Designing a nanobody against nitrogen regulatory protein P-II

Target, nitrogen regulatory protein P-II from the Terrabacteria group: MKEVMCIIRLNKVNKTKEALAEAGFPSITCRKVLGRGKKSIDKAYAEAYVEAGEIPPSSYGENLSERGRLIPKRFITLVVKDDEVKTVVDAVISVNSTGTPGDGKIFILPVDEVYRVRDGQSGESAI

Starting nanobody, numbered sequentially along the chain: EVKLVESGGGLVQPGGSLRLSCAASGSFFSLHTMGWYRQTPGKQRDLVADIDLYGDTNYGDSVKGRFTISRDNTKNTVYLQMNSLKPEDTAVYYCYGSLGRRKDYWGQGTQVTVSS

Structure prediction before any mutation:
């Protein structure tokens, strides 16, 4: 099993959800995150927070330069079977790719075990 | 939801040509693998051809070199160009589409008859 973690533009979230639902993946987790624009000095800083699985701190008081300017993004995640990863990635790219900076990133992480809290089922039947 | 409507079937002489079309309604046509199956009475549906979202094609052995599948994502349509038709190509041809866990979408079929 794999977790597919997507950081995408706010205005692409609904269409991404629709594409994933059409492909049979209606159950996703969506969270707000902050990311810097392409020319931000702090771009690597925001990406390091995302890679560590942490939400970057919000900053409203430091807008004196481009480095202090954070752009809202959406964090979408779902857990799928190994043979479903390509379908999900293709759907997210098709909807989100504009060929310009800021289209987002997709991270694929291994998931060892999944348990459904409702009934305690585990493995692929729980996702 | 995807609905598929085939057209272009009919009667043709051996050695002739037909072009089948399948118009899809619904969202995200460009993400689907689209294709054609055919069925004669009393038999299972056989793959004729398919084309994935990247444009990569696959053909059944009996039609390779004679049939060509293509797609137009701007018109939500998939085509099957059938050349050098033989009597054994006589069948009902079904358009199909597939995406992820939402499995096959099927059209109602179009009859192709190859006879003198």
């Amino acid at each position: 099993m794999k977790e597919v973690m997507c950081i995408i533009r706010l205005n692409k979230v609904n269409k991404t959800k629709e594409a994933l639902a059409e492909a049979g993946f209606p159950s996703i987790t969506c969270r707000k995150v902050l990311g810097r624009g392409k020319k931000s000095i702090d771009k690597a800083y925001a990406e390091a927070y995302v890679e560590a699985g942490e939400i970057p701190p919000s900053s409203y008081g430091e807008n004196l330069s481009e480095r202090g300017r954070l752009i809202p993004k959406r964090f979408i995640t779902l857990v799928v079977k190994d043979d479903e990863v390509k379908t999900v990635v293709d759907a997210v790219i098709s909807v989100n790719s504009t060929g310009t900076p800021g289209d987002g990133k997709i991270f694929i992480l291994p998931v060892d075990e999944v348990y459904r809290v409702r009934d305690g089922q585990s493995g692929e039947s729980a996702i | 939801e995807v609905k598929l409507v085939e057209s272009g079937g009919g009667l043709v002489q051996p050695g002739g040509s037909l072009r089948l079309s399948c118009a899809a309604s619904g969202s995200f046509f460009s993400l689907h693998t689209m294709g054609w199956y055919r069925q004669t009475p009393g038999k299972q549906r056989d793959l004729v051809a398919d084309i994935d979202l990247y444009g990569d094609t696959n053909y059944g052995d009996s039609v390779k070199g004679r049939f060509t599948i293509s797609r137009d994502n701007t018109k939500n349509t998939v085509y099957l160009q059938m050349n050098s038709l033989k009597p054994e190509d006589t069948a009902v041809y079904y358009c199909y589409g597939s995406l992820g866990r939402r499995k096959d979408y099927w059209g109602q079929g179009t009859q192709v008859t190859v006879s003198s």

All structures and binding effects described here were predicted by computer, and none was measured in a laboratory.

1. L31I, in CDR1, was computed to be strongly unfavorable relative to the starting design, which remained the baseline. Leu31 had rested against the target's Ala91, but the mutant had no reliable binding pose. Isoleucine is the same size as leucine, so its branching next to the backbone may have been the problem.

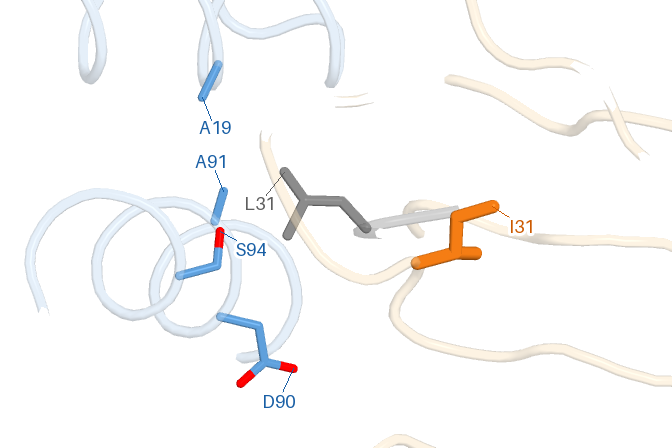
L31I near target Ala19, Asp90, Ala91 and Ser94, with the old side chain gray, the new one orange and target residues blue. Only one of the repeated predictions is pictured each time, with dashes for its possible hydrogen bonds; the description keeps to bonds found in a majority of the models.

2. H32Y, also in CDR1, was computed to be favorable and entered the baseline. His32 had only grazed target Glu22, whereas tyrosine packed against it and formed a hydrogen bond, probably helped by its longer reach. Elsewhere on the binder, Arg102 gained a hydrogen bond to the Glu22 backbone and Tyr105 lost its bond to that residue.

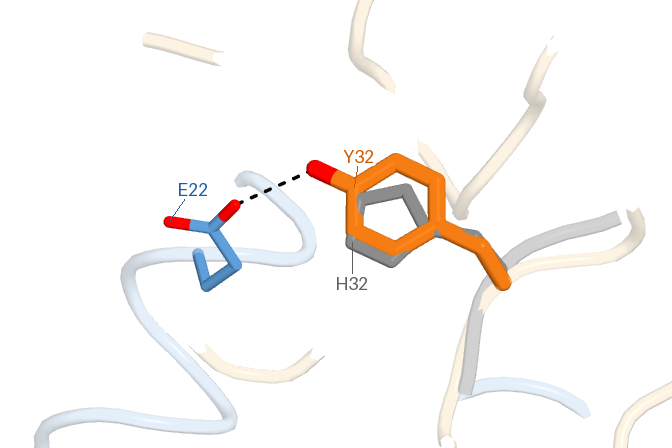
H32Y beside target Glu22.

3. For Y32D, the computed effect was highly unfavorable. Tyr32 had both packed against and hydrogen-bonded to target Glu22, and with aspartate the complex could not be modelled with confidence. Losing the ring and placing a negative charge near a glutamate were both plausible causes.

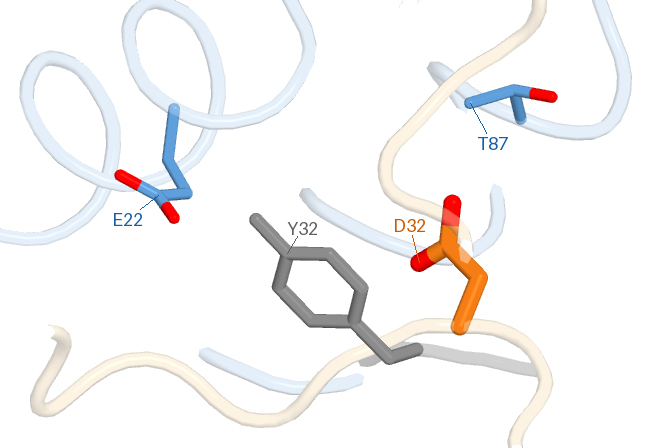
Y32D overlaid on the baseline pose, with target Glu22 and Thr87.

4. The CDR1 substitution F28D was computed to be very unfavorable. Phe28 had lain across Lys15, Glu18, Ala19 and Glu22 on a target helix, and the mutant found no dependable pose. Although three of those residues are charged, their carbon atoms offer a packing surface that a short, acidic side chain probably could not use.

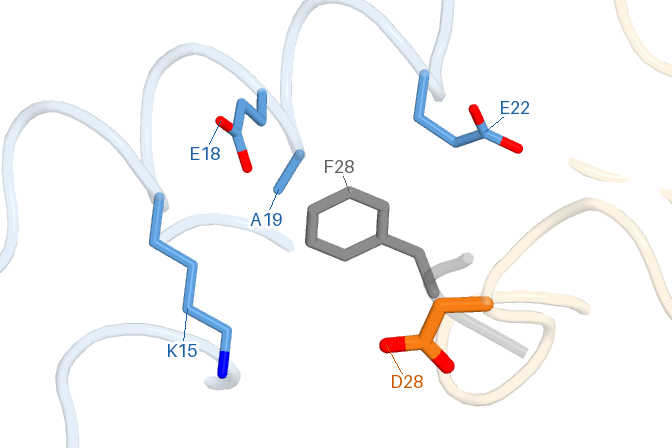
F28D overlaid on the baseline pose, with target Lys15, Glu18, Ala19 and Glu22.

5. R101S, in CDR3, had a large unfavorable effect in the computation. Arg101 had formed a salt bridge with target Glu84, packed against Gly24, Phe25 and Glu84, and shared a backbone-to-backbone hydrogen bond with Ala23. No convincing pose emerged with serine, which could in principle make the same backbone bond, suggesting that the long, positive side chain mattered.

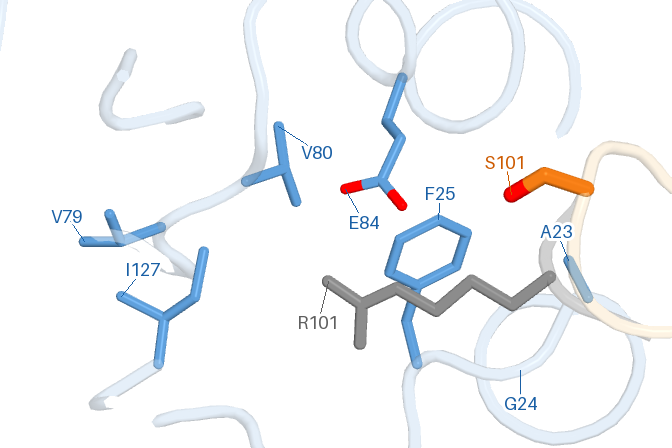
R101S overlaid on the baseline pose, with target residues including Ala23, Gly24, Phe25 and Glu84.

6. The CDR3 mutant L99N was computed to be strongly unfavorable. Leu99 had sat against target Glu22 and Ala23, while the mutant could not be placed reliably. Asparagine is similar in size but much more polar, so it likely gave up useful nonpolar packing.

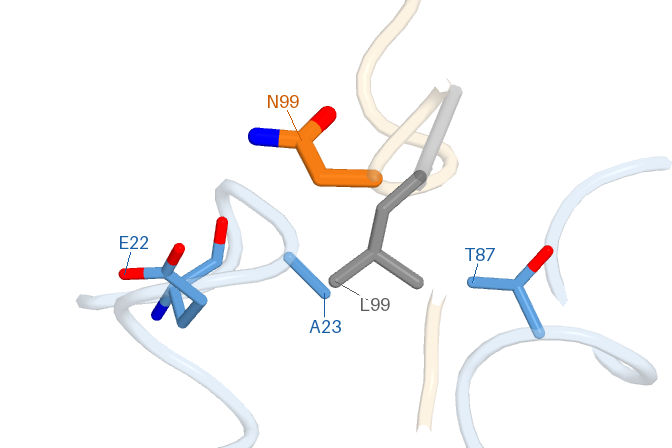
L99N overlaid on the baseline pose, with target Glu22, Ala23 and Thr87.

7. Together, L31T, Y54W and R102K were computed to be unfavorable, and none was kept. Leu31 had packed against target Ala19 and Ala91, but threonine only brushed Ser94, and the binder's Phe28 lost contact with target Lys15. In CDR2, Trp54 preserved tyrosine's hydrogen bond and packing with target Asp90 and also reached Ile93 and Ser94. Lys102 retained arginine's contacts with target Glu22 and added a salt bridge. The lost CDR1 packing may have outweighed these gains, though no substitution was tested alone.

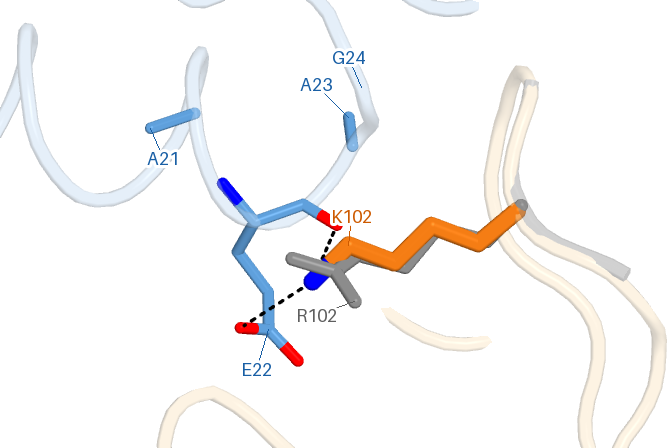
R102K with target Ala21, Glu22, Ala23 and Gly24.

8. Y32F came out as unfavorable in the computation, so tyrosine stayed. Phenylalanine still packed against target Glu22 but could not hydrogen-bond to it. The hydroxyl therefore appeared to matter, and a new hydrogen bond from the binder's Tyr54 to target Lys86 did not make up for it.

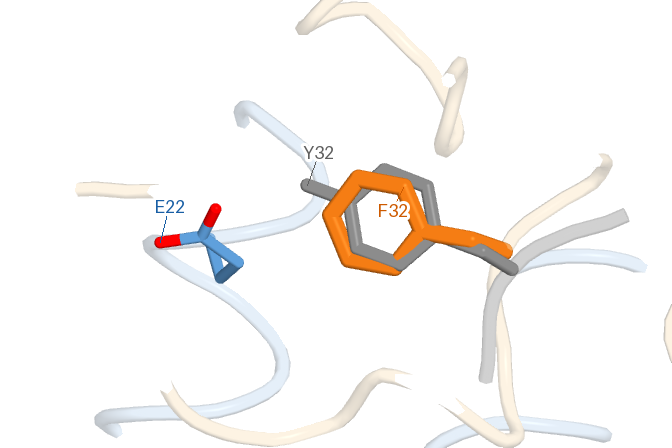
Y32F beside target Glu22.

9. The combination of Y32D, G100S and R102K was computed to be highly unfavorable. In the baseline, Tyr32 and Arg102 had engaged target Glu22, while Gly100 lightly touched target Ala23 and Thr87. The mutant had no trustworthy pose. Y32D alone had done the same, so little could be learned about the other two substitutions.

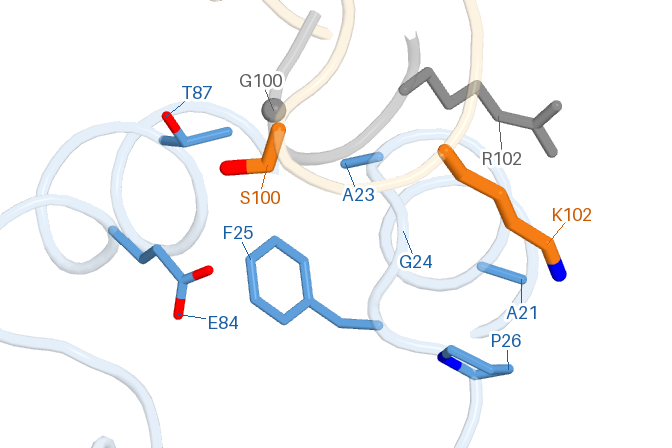
R102K and G100S with target residues including Ala21, Ala23, Gly24, Glu84 and Thr87.

10. The combination of L53S, R102N and Y105N was computed to be favorable, and all three joined the baseline. In CDR2, Ser53 barely reached target Asp90, against which leucine had packed. Asn102 gave up arginine's packing against target Glu22 but hydrogen-bonded to the backbones of both Ala21 and Glu22, where arginine had bonded only to Glu22. Position 105 made no stable contact before or after. The binder's Glu1 also gained a backbone hydrogen bond to target Glu22, and its Tyr54 packed against target Lys86. A short amide may suit the exposed target backbone, but the gain could not be assigned to one substitution.

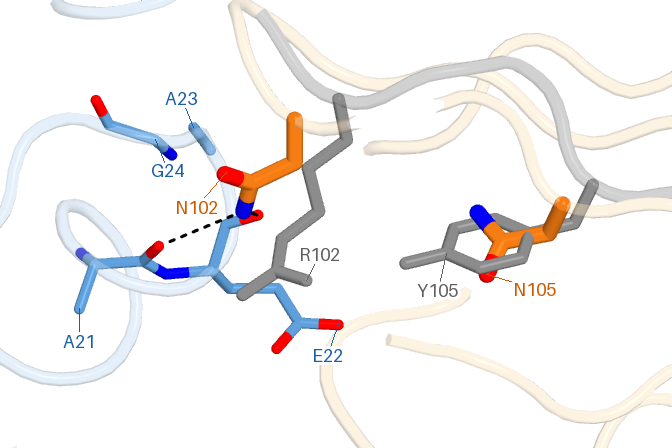
R102N and Y105N with target Ala21, Glu22, Ala23 and Gly24.

11. Y54R was computed to be roughly neutral, and the baseline kept tyrosine. Tyr54 had packed against and hydrogen-bonded to target Lys86 and Asp90. Arginine formed a salt bridge with Asp90 and still touched Lys86, but brought two positive charges close together. The attraction and repulsion may have about cancelled.

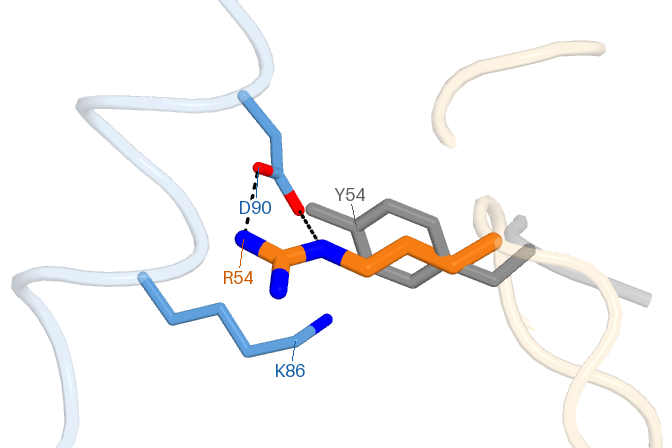
Y54R with target Lys86 and Asp90.

12. With L31V, the computed result was unfavorable. Valine packed against target Ala91 as leucine had. The binder's Arg101 gained a hydrogen bond to the target backbone at Gly24, while its Asn102 lost the one at Ala21. These contacts did not clearly explain the result. Valine shares its beta-branching with isoleucine and threonine, however, which hinted at a preference for leucine's shape.

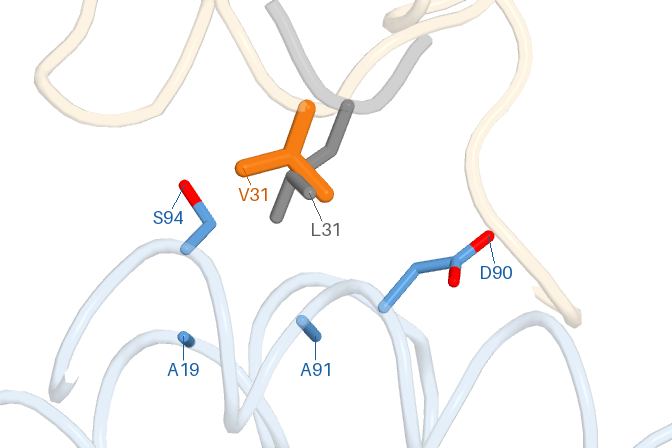
L31V with target Ala19, Asp90, Ala91 and Ser94.

13. A mutant carrying L99I, R101E and N102L was computed to be very unfavorable. The original residues had contacted the target from Ala21 to Phe25, with Arg101 also bridging to Glu84, and no reliable pose remained after the change. Reversing the charge facing Glu84 was a likely contributor, given R101S, but Leu102 also lacked asparagine's hydrogen-bonding amide and Ile99 had a different shape.

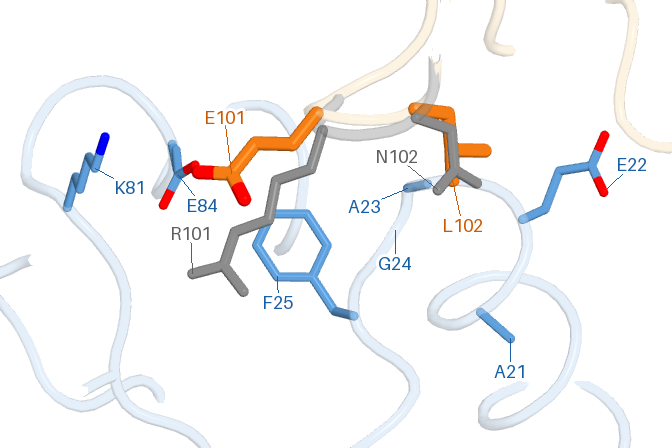
R101E and N102L overlaid on the baseline pose, with target residues including Ala21, Glu22, Phe25 and Glu84.

14. F28S was computed to be unfavorable and was dropped. Serine made a hydrogen bond to target Glu22 in place of the ring's broad contact with Lys15, Glu18, Ala19 and Glu22. Packing against target Asp90 passed from the binder's Tyr54 to its Leu31, and binder residues Glu1 and Asn102 lost their bonds to target Glu22 and Ala21, respectively. As with F28D, the missing ring was the probable cause, and the milder penalty may have reflected serine's lack of charge.

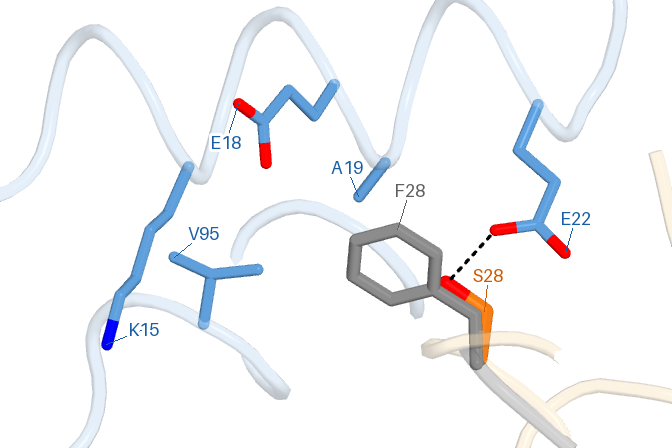
F28S with target Lys15, Glu18, Ala19, Glu22 and Val95.

15. L99Y was computed to be favorable and was carried forward. Tyrosine kept leucine's packing against target Glu22 and Ala23, extended it to Ala19 and Thr87, and hydrogen-bonded to the Ala19 backbone. The binder's Arg101 gained a bond to the backbone of target Gly24. Its Asn102 picked up packing against target Ala23 but lost the Ala21 bond, and its Glu1 lost the Glu22 bond. The larger ring seemed to fill more of the space between the target's helices while supplying a polar anchor.

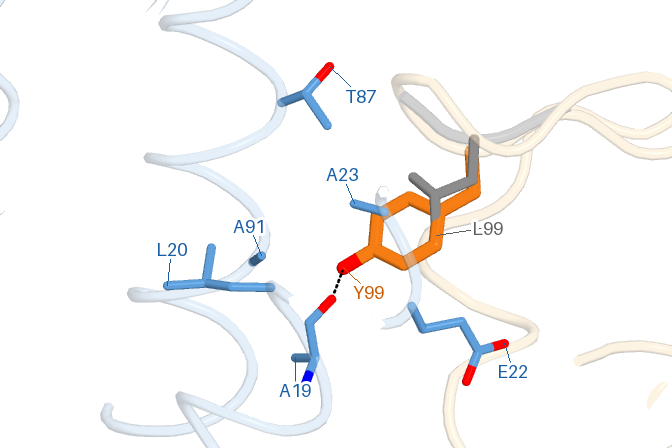
L99Y with target Ala19, Leu20, Glu22, Ala23, Thr87 and Ala91.

The best design carried H32Y, L53S, L99Y, R102N and Y105N. It was computed to be far more favorable than the start, with moderate confidence in its predicted interface.

Final sequence: EVKLVESGGGLVQPGGSLRLSCAASGSFFSLYTMGWYRQTPGKQRDLVADIDSYGDTNYGDSVKGRFTISRDNTKNTVYLQMNSLKPEDTAVYYCYGSYGRNKDNWGQGTQVTVSS

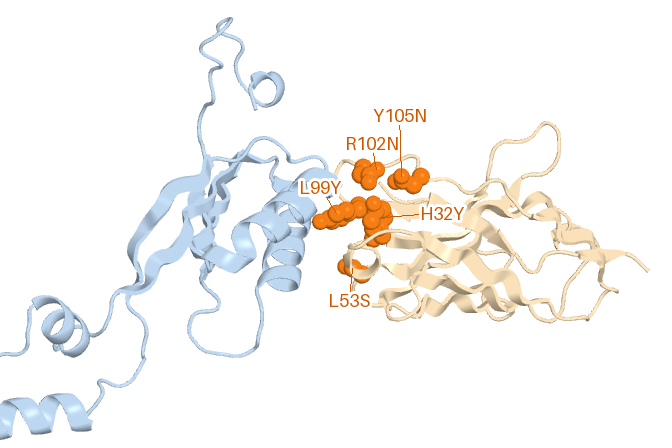
The final complex, with the target pale blue, the binder pale orange and the side chains that differ from the start as orange spheres.

Overall, the predictions favored a binder that covered the target helix around Ala19, Glu22 and Ala23 with aromatic side chains. That meant phenylalanine at binder position 28 for broad packing, and tyrosines at 32 and 99 for packing combined with hydrogen bonds. They also favored leucine at 31 against target Ala91, and arginine at 101 to lie along the target's Gly24–Phe25 loop and pair with Glu84. Asparagine at 102 appeared to suit the target backbone, although it was only tested together with Ser53 and Asn105. Position 54 accepted either tyrosine or arginine opposite target Lys86 and Asp90.

The predictions argued against aspartate at 28 or 32 near target Glu22, removal of the hydroxyl at 32, beta-branched residues at 31, and small polar replacements at 28, 99 or 101.